Side-chain substitutions in a minibinder for a Burkholderiales SMI1/KNR4 family protein

The starting design was a 63-residue minibinder that lay against its target, an SMI1/KNR4 family protein from Burkholderiales, mainly through two helices. All structures and binding effects described here were calculated and would have to be confirmed by experiment.

Target sequence: MTLDEYFDAIDDPVLAELGLLPREDATTLTEDLAGQPIVDTLQGFALDDPDTSDHHLLLGKAPLQGSVLFLSHDGTSRVVFDSLQSFLQAAREAGEQGDELRDLHPEGSPVAGDQRGLSALVNDLLDDGALTDVVVALIPSLDLLDLALLERLARDDDFFLGEAVAVEIARRPTKALVPMAKLCAAHPHPQVAAAGKRAAARGAALPEAAL

Starting binder sequence: MSAEELFEEFLDDVRAGFREAREWGATEEDLRKIVDRPRSFFSYAFKGREEEFEAAWERLRRE

Backbone model:
Amino acid sequence: MTLDEYFDAIDDPVLAELGLLPREDATTLTEDLAGQPIVDTLQGFALDDPDTSDHHLLLGKAPLQGSVLFLSHDGTSRVVFDSLQSFLQAAREAGEQGDELRDLHPEGSPVAGDQRGLSALVNDLLDDGALTDVVVALIPSLDLLDLALLERLARDDDFFLGEAVAVEIARRPTKALVPMAKLCAAHPHPQVAAAGKRAAARGAALPEAAL
Amino acid sequence: MSAEELFEEFLDDVRAGFREAREWGATEEDLRKIVDRPRSFFSYAFKGREEEFEAAWERLRRE
């Protein structure tokens, strides 16, 4: 779905009531968000304004180009849809059900199709050292197979990174991730350690067939 | 949202973060990181208000 096709499709008062913006307003809001680290780093284009500081962003940054990220001021920003089409489908469903669009977010993020590209982006952001919130927002899109990257994240001085790794392992536990969960559980920071203990417990509780 | 509303949301996020941090025994360095997250998030809205933001941080730190 092109952006032009998207804007033609949202000429609908139900979708406008959810906060989906016509092109001119979406462009203006995107300009107003300039300087926001997630918006700037991931080349976000704002799709909605539901009268909050939180927004759905169409991403322009490889390897996440075409994905939709939910920008959330509470530190839980993440990719929620892998396309404009899936975003629009969720918006139509929310309108039909009388729900808010965020009620239709999947519990997990779509795993990014280009994991090598995503690992490279995350490593580059870690090298910059000032983009922790952007990195936190990308962790849910990892397939969790790059153990060196997970260890780098878990050992970072910023406890939000280790906590985010542990939370994601707890959401998607595997036996292969138990050692990483235990690394987080042994972390000196109490928030990382607590999240790591929860992740290790969920890994230990997995049935043998889930190996 | 207006700049005033965004600033109030920033302050609310900082207050919630401090309240939660007291429960797990946050250090002074932890409290700084807790404020740095919403500070970074809302930085686009605070251009020209950096002194007001620092003054608000100093008051919340002492609470």

Binder Met1, in the N-terminal loop, rested on target Thr52 and Ser53. From the first helix, Leu6, Glu9 and Asp13 met target Ser53 or His73, while Trp24 covered target Phe159 and His189 to Gln191. From the second helix, Asp30, Lys33 and Ile34 approached target His189 or Phe159, and Arg37 paired with target Asp133. Binder Phe41, Phe42 and Tyr44 lay across the region around target His73 and Gln36. Each step altered the running best, initially this design, and was compared with it.

In step 1, p.Met1Arg + p.Arg37Glu was predicted to be severely damaging, and no reliable bound arrangement emerged. Binder Arg37 had formed a salt bridge with target Asp133 and leaned on Gly75 and Phe160. Glutamate would probably repel that aspartate, although the simultaneous change beside target Thr52 and Ser53 may have contributed.

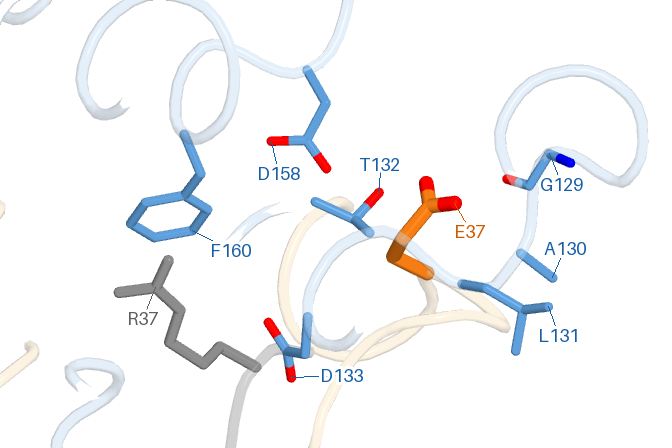
The p.Arg37Glu variant is laid onto the earlier pose near target Asp133 and Phe160, with the old side chain gray, the new one orange and target residues blue. Only one of the repeated predictions is pictured each time, with dashes for its possible hydrogen bonds; the text counts only contacts that most of the models share.

Step 2 introduced p.Trp24Arg + p.Lys33Leu, which was predicted to impair binding greatly and left the binder's position uncertain. Arginine plausibly could not reproduce the broad indole face that covered target Phe159, His189, Pro190 and Gln191. Binder Lys33 had also touched target Phe159, so the two effects could not be separated.

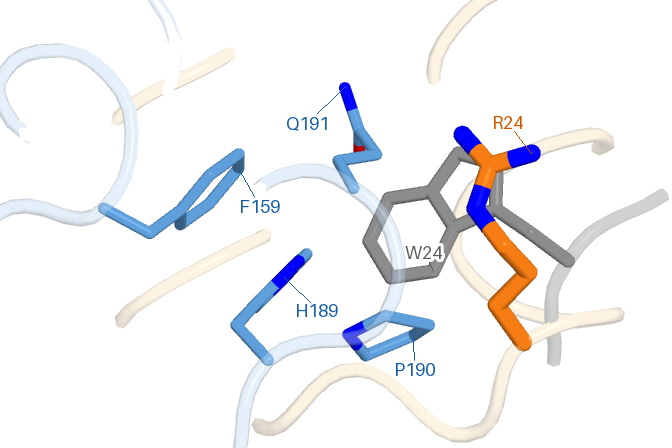
The p.Trp24Arg substitution is shown with target Phe159, His189, Pro190 and Gln191.

For p.Asp30Gly + p.Lys33Tyr, in step 3, the predicted effect was highly damaging, with no dependable complex. Glycine removed the carboxylate that hydrogen-bonded to target His189 and may have loosened the second helix. Tyrosine put a rigid ring where a flexible lysine had met target Phe159. Either could have been responsible.

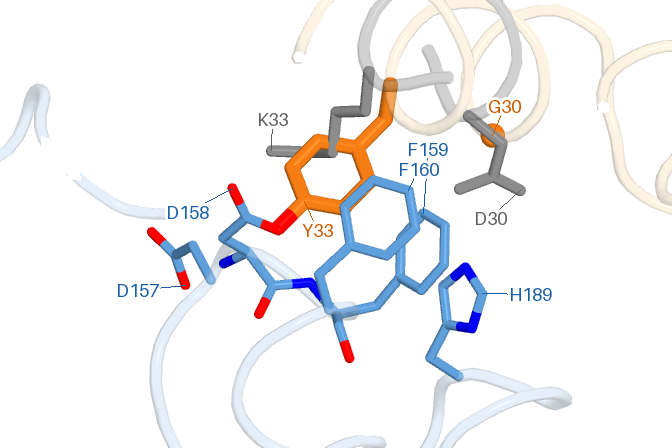
The p.Asp30Gly + p.Lys33Tyr variant is overlaid on the earlier pose beside target Asp157, Phe159 and His189.

Step 4, p.Trp24Asn + p.Ile34Leu, was predicted to impair binding severely, and the binder could not be placed with confidence. Both original residues had contacted target Phe159. Shrinking tryptophan to a small polar amide seemed the likelier cause, since leucine kept the hydrophobic character of isoleucine, but neither substitution was examined alone.

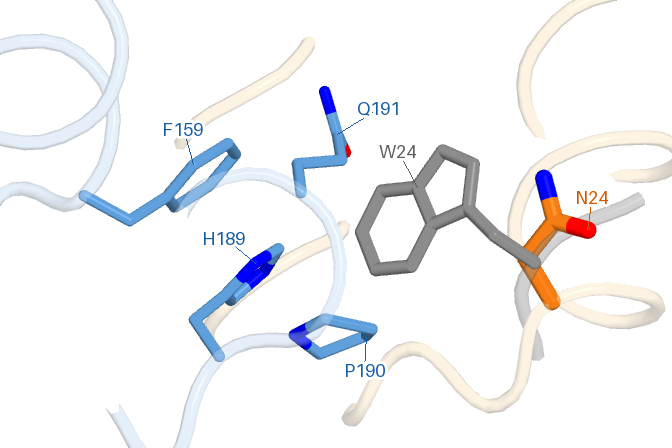
The p.Trp24Asn substitution appears beside target Phe159 and His189 to Gln191.

In step 5, p.Arg37Phe + p.Tyr44Val was predicted to be very damaging, yielding no trustworthy pose. Phenylalanine might have stacked against target Phe160 but offered no charge to Asp133. Valine was probably too short to cover target Leu33, Gly35 and Gln36 as the tyrosine ring had.

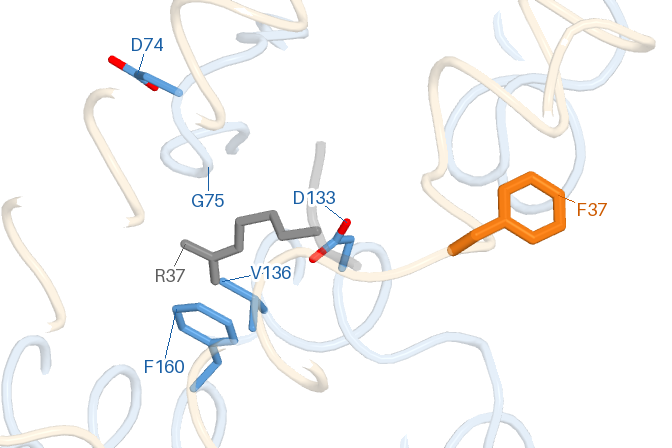
The p.Arg37Phe variant is superimposed on the earlier pose near target Gly75, Asp133 and Phe160.

Step 6 made the single substitution p.Arg37Gln, which was predicted to impair binding drastically. Changing this one residue sufficed to lose a credible pose. Glutamine can donate hydrogen bonds but is shorter and neutral, suggesting that the site needed arginine's positive charge at target Asp133, its reach toward Phe160, or both.

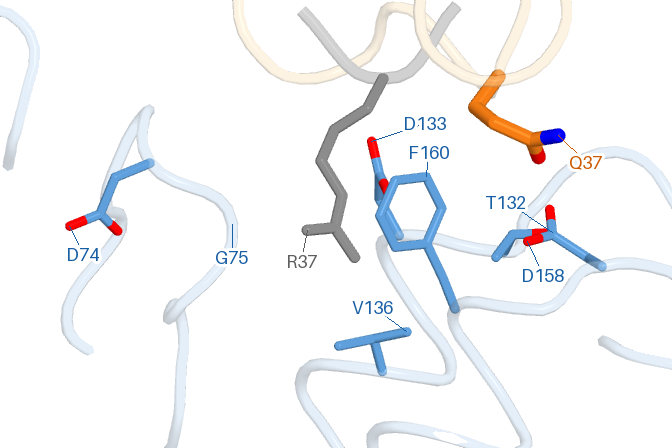
The p.Arg37Gln variant is set on the earlier pose alongside target Gly75, Asp133 and Phe160.

The pair p.Met1Ile + p.Phe41Arg, in step 7, was predicted to be strongly damaging, although a complex was still modelled. Isoleucine kept methionine's contacts with target Thr52 and Ser53. Binder Arg41 formed a salt bridge with target Asp133 and a hydrogen bond to the His73 backbone, but lost phenylalanine's packing on target Leu71 and Ser72 and its main-chain bond to Gln36. Target His73 also exchanged binder Glu9 for Leu6 and Tyr44. The new polar contacts apparently did not compensate for the aromatic fit, though position 1 was not excluded as a factor.

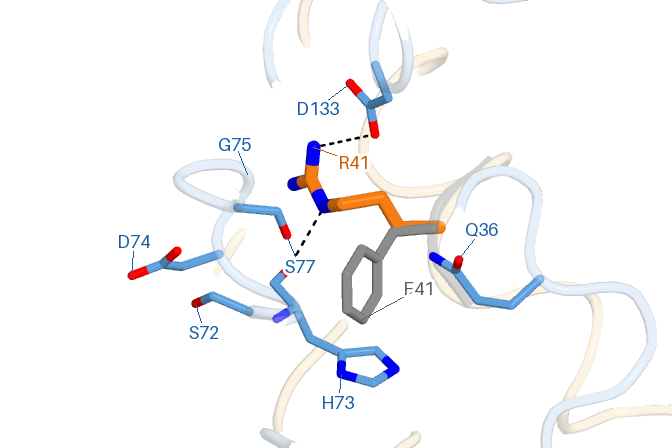
The p.Phe41Arg substitution is shown among target Gln36, Ser72, His73 and Asp133.

Step 8 combined p.Arg37Asn + p.Tyr44Glu and was predicted to impair binding markedly, with no well-defined placement. Asparagine could not maintain the salt bridge to target Asp133. Glutamate replaced a ring lying on target Leu33, Gly35 and Gln36 with a charge that would be costly to bury. Their individual contributions remained unknown.

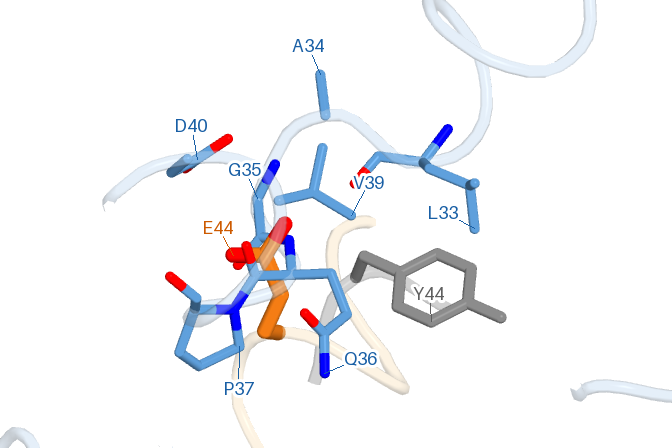
The p.Tyr44Glu side chain is seen in the variant laid onto the earlier pose, near target Leu33, Gly35 and Gln36.

With p.Arg37Val + p.Tyr44Asp, step 9 was predicted to be severely damaging, and docking was again uncertain. Valine lacked both charge and reach for target Asp133, while aspartate offered little surface to target Leu33. Because losing binder Arg37 could suffice, the result said little about position 44.

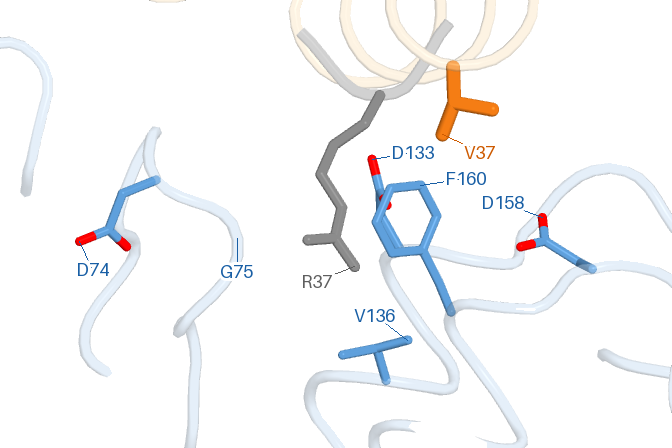
The p.Arg37Val variant is overlaid on the earlier pose near target Asp133, Val136 and Phe160.

In step 10, p.Lys33Asn + p.Arg37Met was predicted to cause a major impairment of binding, leaving no convincing complex. Methionine resembles arginine's nonpolar stem but cannot pair with target Asp133, and asparagine shortened the side chain facing target Phe159. Removing both positive charges near an acidic surface was a plausible cause.

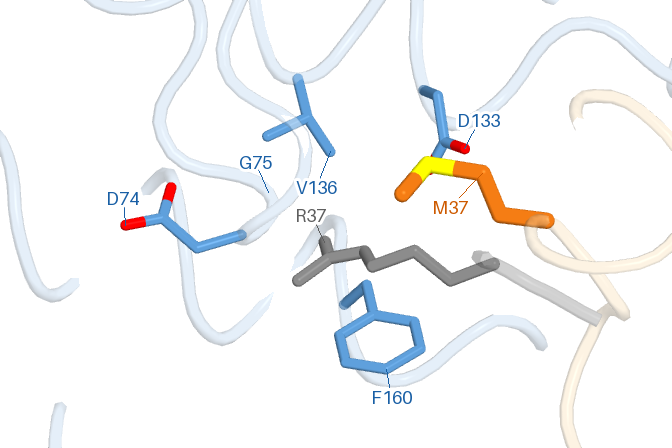
The p.Arg37Met side chain is shown with target Gly75, Asp133 and Phe160, the variant being placed on the earlier pose.

Step 11 introduced p.Leu6Lys, which was predicted to be advantageous and became the running best. Leucine in the first helix had packed against target Ser53, whereas lysine only grazed it. Elsewhere, binder Arg37 added close packing to its salt bridge with target Asp133. Lysine may have suited this polar edge of an acidic target, although it made no new bond that explained the gain.

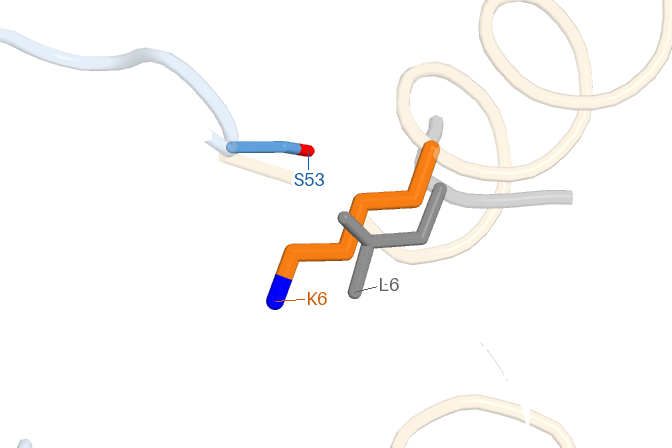
The p.Leu6Lys substitution is shown next to target Ser53.

In step 12, p.Lys33Ile + p.Ser40Leu was predicted to be highly damaging and gave no reliable pose. In the running best, binder Lys33 hydrogen-bonded to the backbone of target Asp157 and lay against Asp158 and Phe159. Isoleucine could not make that bond. Leucine also added bulk where binder Ser40 had just brushed target Pro37, so crowding was another possibility.

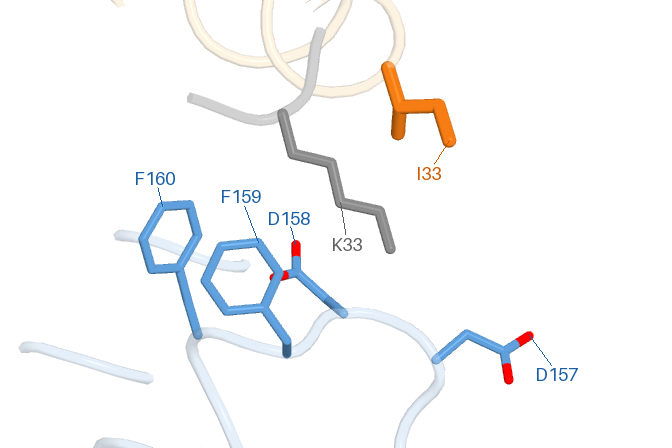
The p.Lys33Ile variant is superimposed on the earlier pose beside target Asp157 to Phe160.

Step 13, p.Asp30Asn + p.Tyr44Leu, was predicted to impair binding greatly, with the binder's placement unresolved. Binder Asp30 had touched target Phe159 and hydrogen-bonded to His189, an interaction that a neutral amide might weaken. Leucine remained hydrophobic but lacked tyrosine's flat face for target Leu33, Gly35 and Gln36. Either change may have mattered despite their conservative appearance.

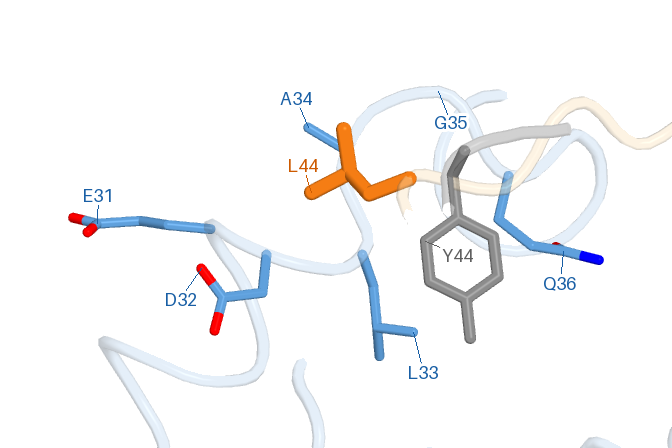
The p.Tyr44Leu variant is set on the earlier pose near target Leu33, Gly35 and Gln36.

For step 14, p.Phe7Trp + p.Glu20Arg was predicted to improve binding, and both substitutions were carried forward with Lys6. Neither position in the first helix contacted the target consistently, before or after. Binder Ile34 regained contact with target Phe159, while Asp13 lost packing on target His73 and Arg37 on target Asp133. These shifts did not explain the gain, which might have reflected internal packing or a less negative binder.

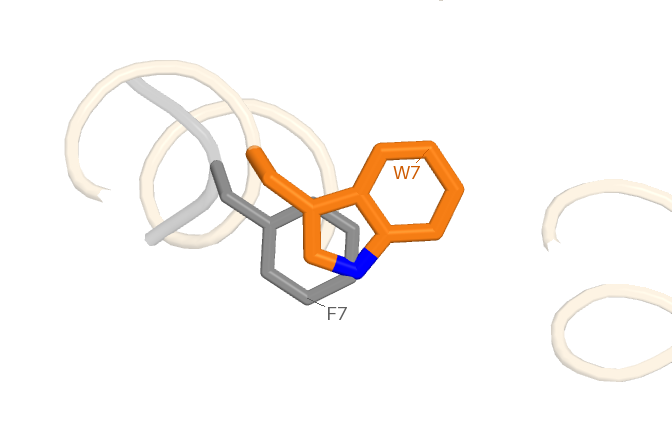
The p.Phe7Trp substitution is shown with no target residue close enough to be drawn.

In step 15, p.Lys33Gln + p.Arg37Tyr was predicted to be very damaging, and no dependable complex remained. The substitutions removed the lysine that bonded to the target Asp157 backbone and the arginine that paired with target Asp133. Both replacements could donate hydrogen bonds, but neutral donors apparently did not suffice together.

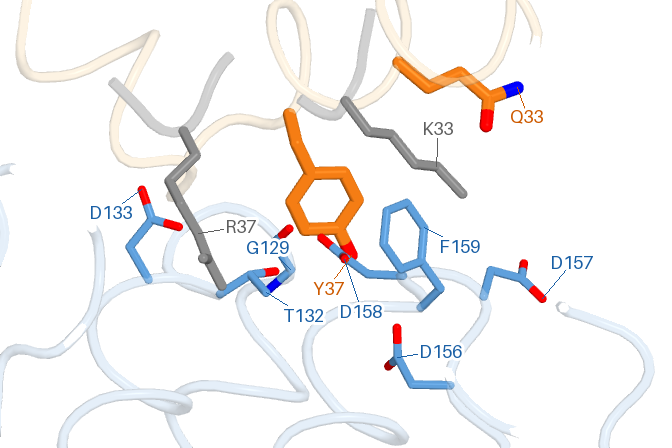
The p.Lys33Gln + p.Arg37Tyr variant is laid onto the earlier pose near target Asp133, Asp157 and Phe159.

Step 16 paired p.Trp24Glu + p.Arg37Asn and was predicted to impair binding severely, leaving the pose in doubt. Binder Trp24 had hydrogen-bonded to target Gln191 as well as covering Phe159, His189 and Pro190, a surface probably ill suited to a carboxylate. Loss of the salt bridge to target Asp133 could equally have accounted for the result.

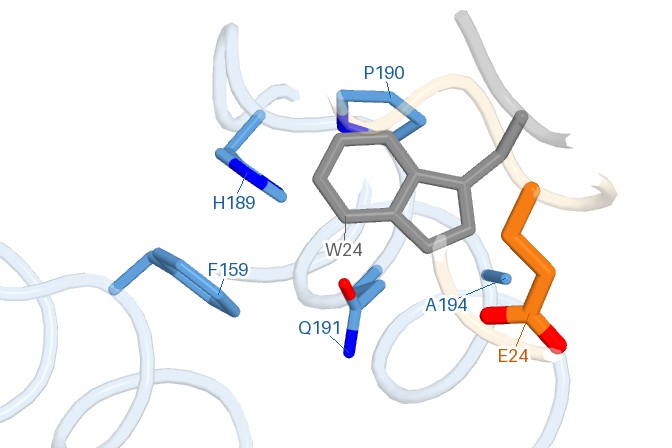
The p.Trp24Glu substitution appears with target Phe159, His189, Pro190 and Gln191.

In step 17, p.Pro38Ala was predicted to be advantageous and joined the running best. Neither residue made lasting contact with the target, but neighboring binder Arg37 gained a hydrogen bond to the target Gly75 backbone. Binder Glu9 gave up its hydrogen bond to target His73 and gained packing and a backbone bond at target Ser53, while binder Ile34 left target Phe159. Proline lacks the amide hydrogen used in helical bonding, so alanine may have regularized the second helix and positioned Arg37 better.

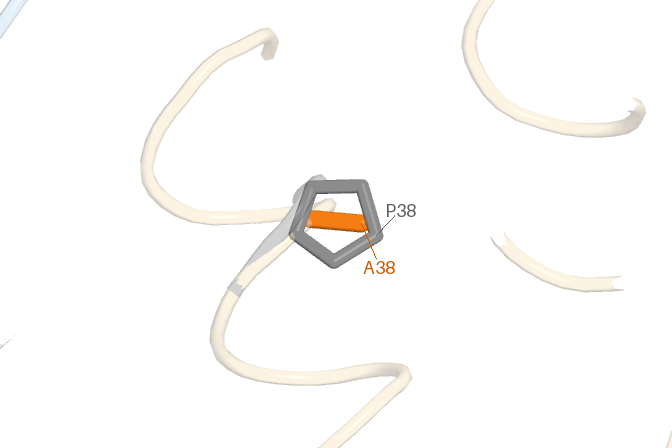
The p.Pro38Ala substitution is shown without target residues, none being near enough to draw.

Step 18 introduced p.Phe41Trp, which was predicted to be strongly damaging. Tryptophan retained packing on target Gln36, Leu71, Ser72 and His73 and reached Ser53, but the main-chain hydrogen bond to Gln36 disappeared. Binder Glu9 lost its hydrogen bonds to target Ser53, and Met1 left target Thr52, although Met1 and Lys47 formed new bonds to target Asp51 and Asp32, respectively. The larger ring probably displaced the binder from a site better matched to phenylalanine.

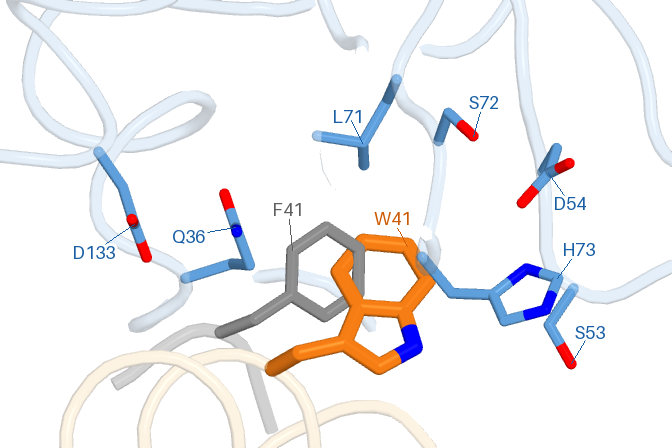
The p.Phe41Trp substitution is shown among target Gln36, Ser53, Leu71, Ser72 and His73.

The best design overall was that of step 17, carrying p.Leu6Lys + p.Phe7Trp + p.Glu20Arg + p.Pro38Ala. Its predicted binding was far better than that of the starting design, and its interface was modelled with confidence.

Final binder sequence: MSAEEKWEEFLDDVRAGFRRAREWGATEEDLRKIVDRARSFFSYAFKGREEEFEAAWERLRRE

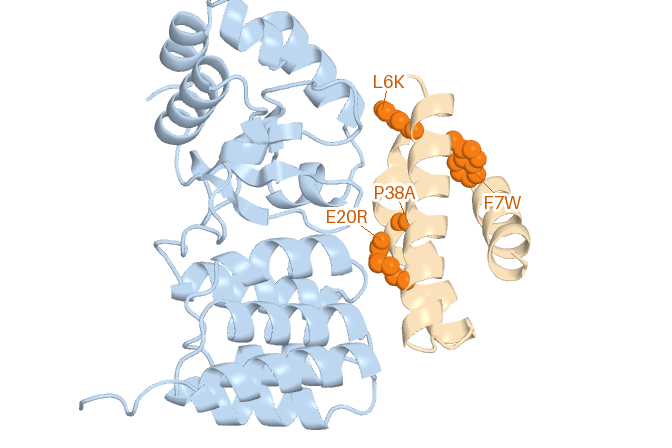
The whole final complex is shown with the target pale blue, the binder pale orange and side chains that differ from the start as orange spheres.

For this target, the predictions most clearly favored a long, positively charged arginine at binder position 37, facing target Asp133, Gly75 and Phe160, and phenylalanine at position 41, against target Gln36 and Leu71 to His73. They were also consistent with keeping tryptophan at 24 over target Phe159 and His189 to Gln191, aspartate at 30 for target His189, lysine at 33 for the target Asp157 backbone, and tyrosine at 44 over target Leu33, Gly35 and Gln36, although these positions were only changed in pairs. Binder Glu9 and Asp13, never varied, supplied hydrogen bonds around target Ser53 and His73. Predicted gains came from the margins or outside the interface: lysine at 6, tryptophan at 7 together with arginine at 20, and alanine rather than proline at 38. The predictions argued against neutral or acidic residues at 37, a larger or charged side chain at 41, and combinations that removed the rings at 24 or 44.